Q: A phenylalanine sits on a strand of the target, beside a helix bearing both greasy and acidic side chains. What protein is this, and what faces it?

A: It is an Lrp/AsnC family transcriptional regulator from Trinickia, faced by an 88-residue minibinder. All structures and outcomes here are computed, with no experimental check.

Q: Take these sequences, with every mutation made in the binder.

Target: MRRVILDTKDVQILDALQKDGRLTNAELAQSLGMSPSPCWRRVQRLEQIGVIRGYHADVDRQRVGLGVLAFVRASIDSFSEVEASRFAERIQGFEHVVACYQVAGEVDYLLQIVAADLDSYESTVVDLRRIPGIRSMHTMFVLNEIKSPAGLPVRPTLEDEA

Starting binder: SAEEDIKNYSPEEQALIEEIRGLLRSGLPVEELAAAIERALAEAGVTTPVGQLKILGILFLVMFEDPNADPERFQVVKNLADEAVRRQ

Structure prediction before any mutation:
Amino acid sequence: MRRVILDTKDVQILDALQKDGRLTNAELAQSLGMSPSPCWRRVQRLEQIGVIRGYHADVDRQRVGLGVLAFVRASIDSFSEVEASRFAERIQGFEHVVACYQVAGEVDYLLQIVAADLDSYESTVVDLRRIPGIRSMHTMFVLNEIKSPAGLPVRPTLEDEA
Amino acid sequence: SAEEDIKNYSPEEQALIEEIRGLLRSGLPVEELAAAIERALAEAGVTTPVGQLKILGILFLVMFEDPNADPERFQVVKNLADEAVRRQ
């Protein structure tokens, strides 16, 4: 996919909305020194071209009772493309697997798992091990979250990059 | 493996892990294990939830990977680790 062109105002909009997605257009425009109509059109364009993918609540997992957070490194036996597609499809059905990445290196996948407690965590991992082709899984419990995701560091597009 | 990961812990942490594993393998009744483990953690100066989860978490992983682990004793470790998670 080709990189989109973002000017300084686009970047400022993205920065503000990443910090507070509930800003009204009036509040956003005011904070950026823009008229409301041009501000609204920029936000709409960023949504239409897919730079803004959506708006979501940022939920605190501990306050909702999902106190266990773990990353799992998974190795797979050599897979055909068909078997890799089936693994990816099955992962979608695991509600407590909140992210899954195919990675380069010693392992093939990195999974992010949340659970209410270790019994629930154990059940999730036991079920994951039943996915055909799993050779090994190695859990890393998160002891402390030092820095939480806070948005992406967006920069304006330079002229020589366009 | 979890067993190999213990070697990356400090010598003091490794000694504590082995002490608790000794308690888990002992003849202590299951109902006495939680208190014995809590006492071992306290005597080693492991009093914060993060520190306790570091020790109890690796013990969970070792037992999860062990096909011969006693389910009742495993549950004690899980319950203690869950308590540490809740106190964070």

What verdict would you give valine 50 to serine with phenylalanine 64 to leucine? Both lie in helix 4, Val50 against the target's Asn144 and Phe64 against its Glu122, Val125, Val126 and Arg129.

A: Favourable; predicted binding goes up, making this the running best. Ser50 rests on the target's Leu143, and Leu64 keeps only Glu122. The contacts don't explain the gain, and neither mutation can take sole credit.

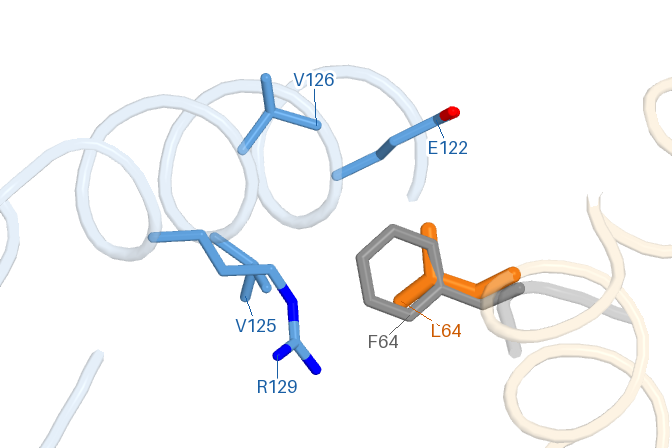
Phenylalanine 64 to leucine by the target's Glu122, Val125, Val126 and Arg129, with the old side chain gray, the new orange and target residues blue. In every panel, a dashed line is a polar contact in that particular model; the text goes by what most predictions agree on, which may be fewer bonds.

Q: Should aspartate 5 to asparagine with lysine 78 to alanine bind worse than the running best? Asp5 now has no steady contact; Lys78, in helix 5, lies against the target's Leu118 and forms salt bridges with Asp119 and Glu122.

A: Yes, far worse in the prediction, and no reliable bound arrangement emerges. Losing the salt bridges is the likely cause, though the mutations aren't separated.

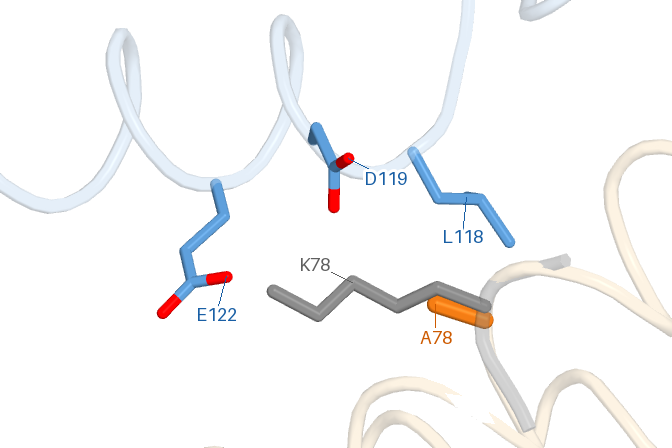
Lysine 78 to alanine, with the target's Leu118, Asp119 and Glu122.

Q: In what direction, if any, would leucine 64 to glutamine move binding? The leucine leans on the target's Glu122.

A: Sharply downward, as modelled. Glutamine only grazes the target's Glu122 and Val125. A polar amide probably suits this largely greasy stretch of helix poorly.

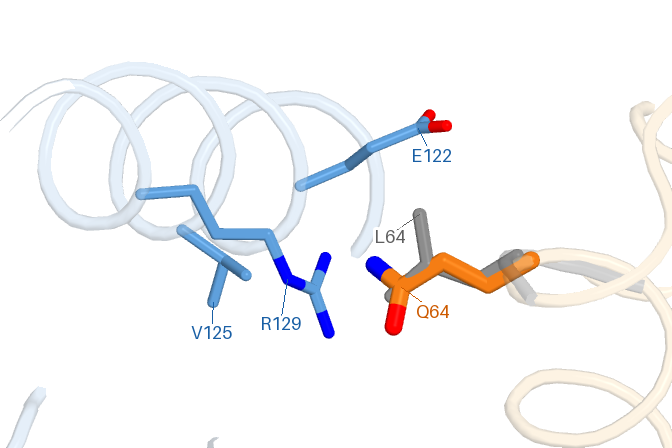
Leucine 64 to glutamine, with the target's Glu122, Val125 and Arg129.

Q: What's the outcome of aspartate 82 to asparagine? This helix 5 residue touches the target's Leu118, hydrogen-bonds to its backbone, and presses against the like-charged Asp117.

A: A predicted improvement, and the new running best. Asn82 keeps the backbone bond and Asp117 contact and adds a hydrogen bond to the target's Asp119, though Lys78 slips off Leu118. The neutral amide probably relieves repulsion while supplying a hydrogen-bond donor.

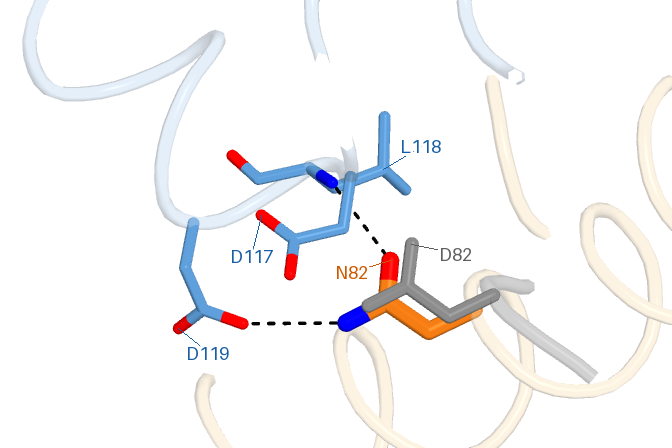
Aspartate 82 to asparagine, with the target's Asp117, Leu118 and Asp119.

Q: With serine 50 to proline, does the binder become less sticky? The serine sits against the target's Leu143.

A: No, it is predicted to be about equally sticky, so serine stays. Proline touches the target's Leu143 and Asn144, but the extra loop contact seems to add little.

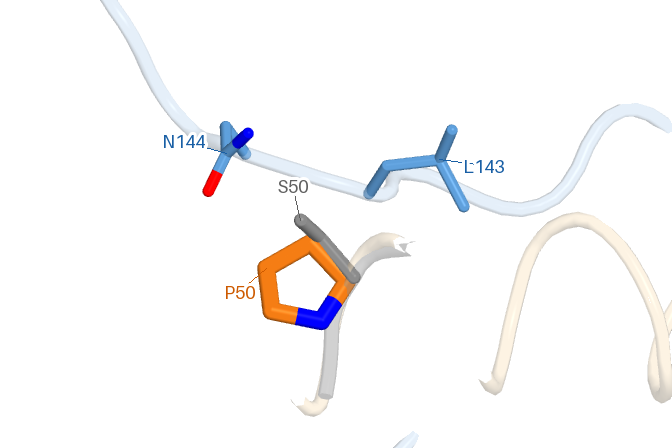
Serine 50 to proline, with the target's Leu143 and Asn144.

Q: What verdict would you give glycine 57 to tyrosine, in helix 4? The glycine just brushes the target's Phe141.

A: Favourable; computed binding rises, and this becomes the running best. Tyr57 nestles against the target's Leu118, Phe141 and Leu143, while Ser50 and Leu53 ease off Leu143. The ring probably fills a hydrophobic gap that glycine leaves empty.

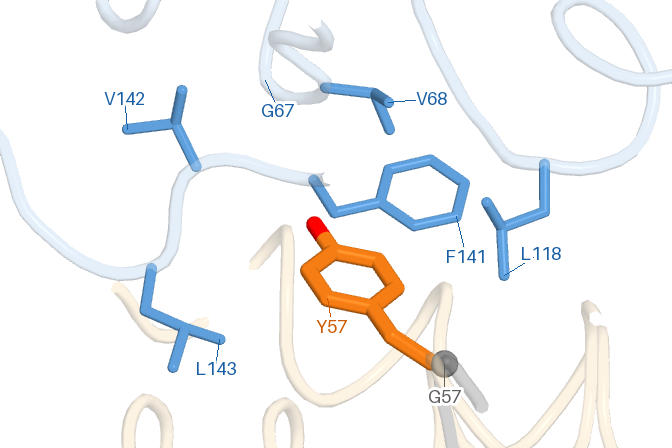
Glycine 57 to tyrosine, with target residues including Leu118, Phe141 and Leu143.

Q: Should phenylalanine 60 to leucine bind worse than the running best? This helix 4 ring contacts the target's Leu118, Tyr121, Glu122 and Phe141.

A: Yes, much worse by prediction. Leu60 reaches only Leu118, and the binder's Leu64 and Phe74 lose the target's Glu122. Greasiness alone seems insufficient; it may take a broad ring to span the target's helix and strand.

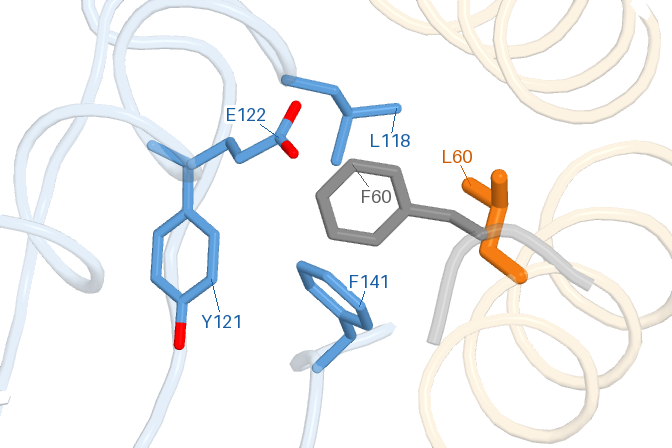
Phenylalanine 60 to leucine, with the target's Leu118, Tyr121, Glu122 and Phe141.

Q: Which way would leucine 64 to phenylalanine move binding? Leu64 still touches the target's Glu122.

A: Neither way; predicted binding stays put, and leucine is kept. The ring regains the target's Val125, Val126 and Arg129 alongside Glu122, so more contact need not mean a better design.

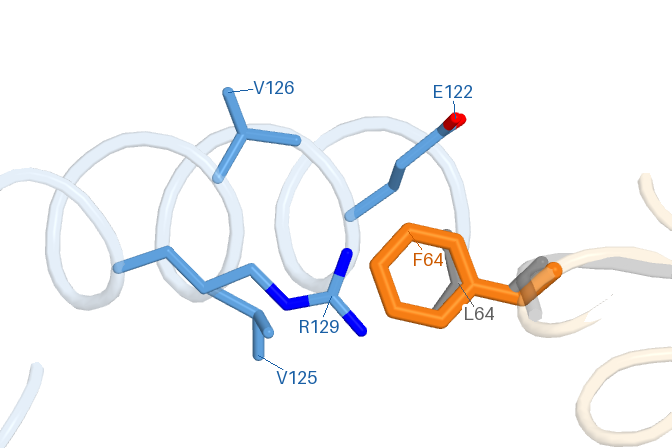
Leucine 64 to phenylalanine, with the target's Glu122, Val125, Val126 and Arg129.

Q: What's the outcome of tyrosine 57 to glycine with phenylalanine 60 to glycine? Both rings touch the target's Leu118 and Phe141; Tyr57 also meets Leu143, and Phe60 meets Tyr121 and Glu122.

A: A large predicted reduction. Gly57 skims Phe141 and Gly60 holds nothing steadily, though the binder's Leu53 returns to Leu143. This likely hollows out the hydrophobic centre, and glycines may also loosen the helix.

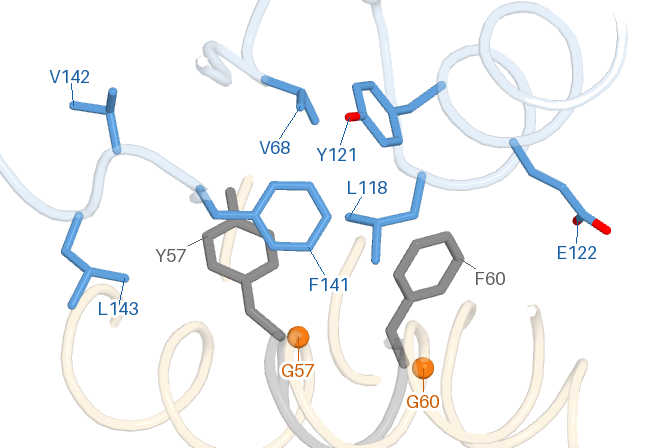
Tyrosine 57 and phenylalanine 60 to glycine, with target residues including Leu118, Tyr121, Phe141 and Leu143.

Q: With leucine 61 to histidine and lysine 78 to arginine, is the binder less sticky? Leu61 covers the target's Thr139 and Phe141; Lys78 is back against Leu118 and pairs with Asp119 and Glu122.

A: Yes, far less sticky, as modelled. His61 keeps only Thr139, and Arg78 only the Glu122 salt bridge. The binder's Phe60 and Phe74 lose Glu122, and its Gln75 loses a hydrogen bond to Asp119. Histidine's polarity or arginine's bulkier tip could be responsible, or both.

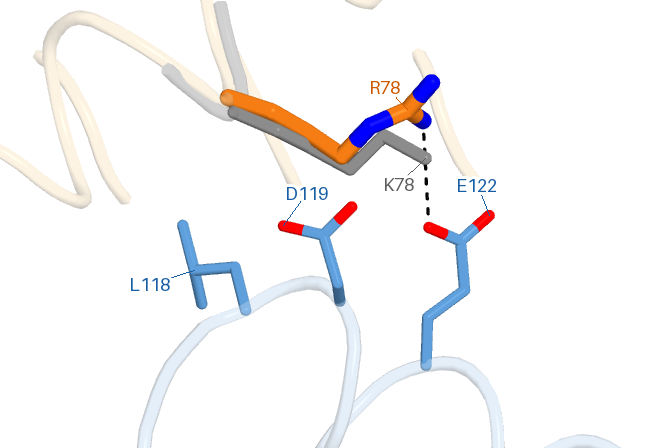
Lysine 78 to arginine, with the target's Leu118, Asp119 and Glu122.

Q: What verdict would you give serine 1 to aspartate? This terminal residue hardly reaches the target's His138.

A: Neutral; predicted binding is flat, and serine remains. Aspartate is just as marginal, probably too peripheral for its charge to matter.

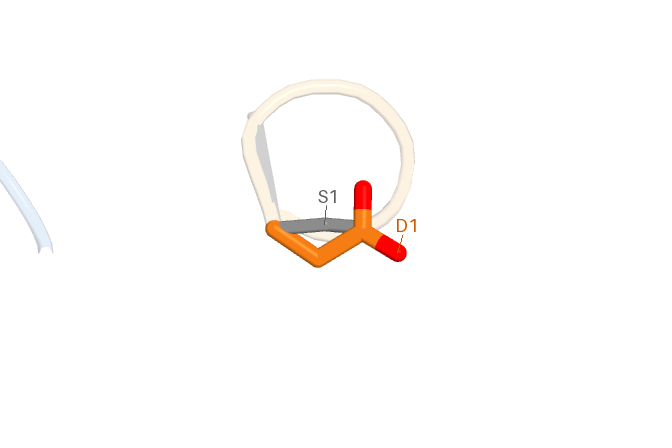
Serine 1 to aspartate, with no target residue near enough to draw.

Q: Should phenylalanine 60 to valine bind worse than the running best? The ring still spans the target's Leu118, Tyr121, Glu122 and Phe141.

A: Yes, it is expected to bind worse. Val60 keeps only Leu118, which the binder's Asn82 now also touches. Again the ring's reach seems to be missed, though the contacts don't clearly show why valine costs less than leucine.

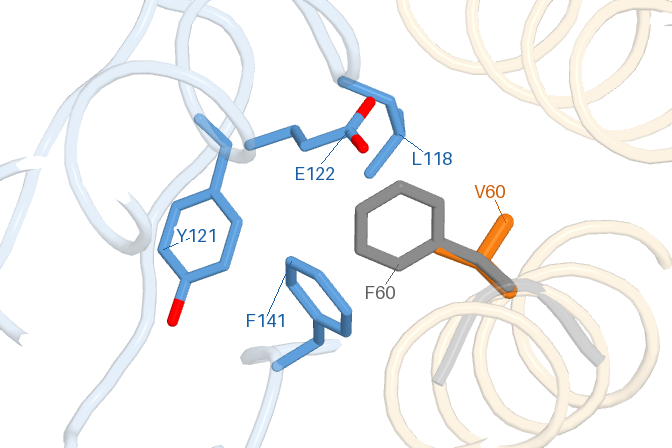
Phenylalanine 60 to valine, with the target's Leu118, Tyr121, Glu122 and Phe141.

Q: In what direction would leucine 64 to valine, at the contact with the target's Glu122, move binding?

A: Downward, in the prediction. Valine makes no lasting contact. It is nonpolar, but probably too short to reach as leucine and phenylalanine do.

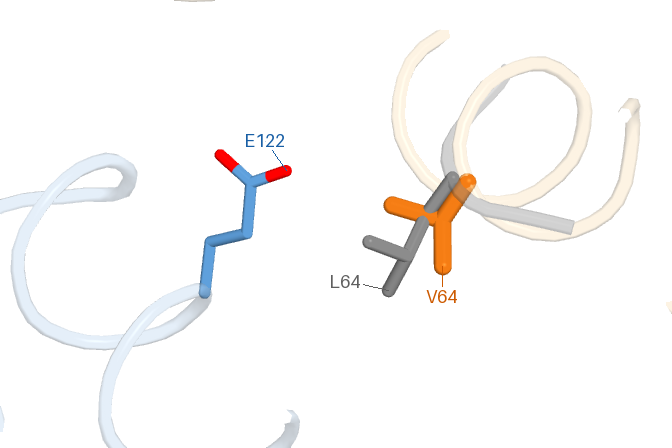
Leucine 64 to valine, with the target's Glu122.

Q: What's the outcome of serine 50 to threonine? Ser50 now only grazes the target's Leu143.

A: No meaningful predicted shift, so serine stays. Threonine's extra methyl allows closer contact with Leu143, but this edge position seems tolerant.

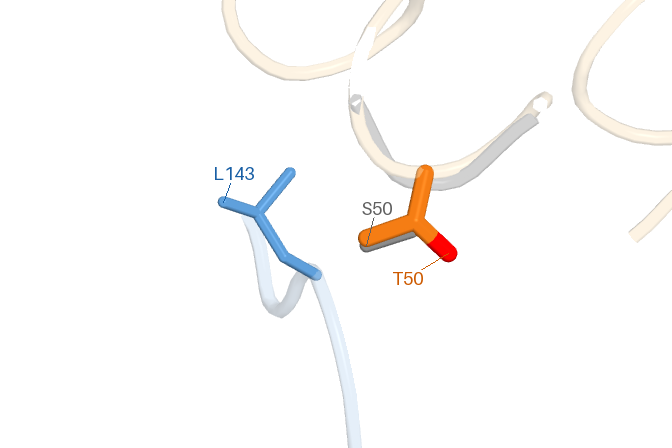
Serine 50 to threonine, with the target's Leu143.

Q: With leucine 53 to isoleucine, does the binder become less sticky? This helix 4 leucine only brushes the target's Leu143.

A: Yes, less sticky by prediction. Isoleucine's contact is equally faint, and the binder's Val85 loses the target's Val68. Branching near the backbone may disturb the binder's own packing, but that is a guess.

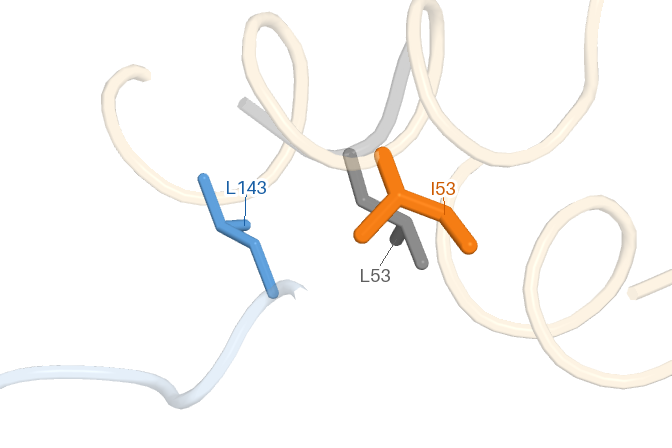
Leucine 53 to isoleucine, with the target's Leu143.

Q: Which design is best overall?

A: The one carrying valine 50 to serine, glycine 57 to tyrosine, phenylalanine 64 to leucine and aspartate 82 to asparagine. It is predicted to bind far better than the start, with a confidently modelled interface.

Final binder: SAEEDIKNYSPEEQALIEEIRGLLRSGLPVEELAAAIERALAEAGVTTPSGQLKILYILFLVMLEDPNADPERFQVVKNLANEAVRRQ

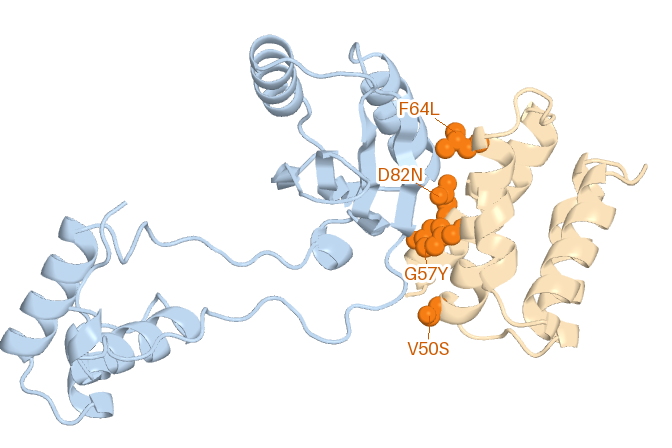
The final complex, with the target pale blue, the binder pale orange and side chains that differ from the start as orange spheres.

Q: What does this target want from a binder?

A: The predictions favor aromatic rings at binder positions 57 and 60, covering the target's Leu118 and Phe141 and extending to Leu143 and Tyr121. Position 64 suits a long hydrophobic side chain, leucine or phenylalanine, and position 53 prefers leucine to isoleucine. Facing the target's acidic Asp117, Asp119 and Glu122, they favor neutral asparagine at 82 and lysine at 78, although Lys78, like the hydrophobic Leu61, is only changed in paired mutations. Positions 1 and 50 look forgiving. They argue against a negative charge at 82, glycine at 57, losing the ring at 60, and short or polar side chains at 64.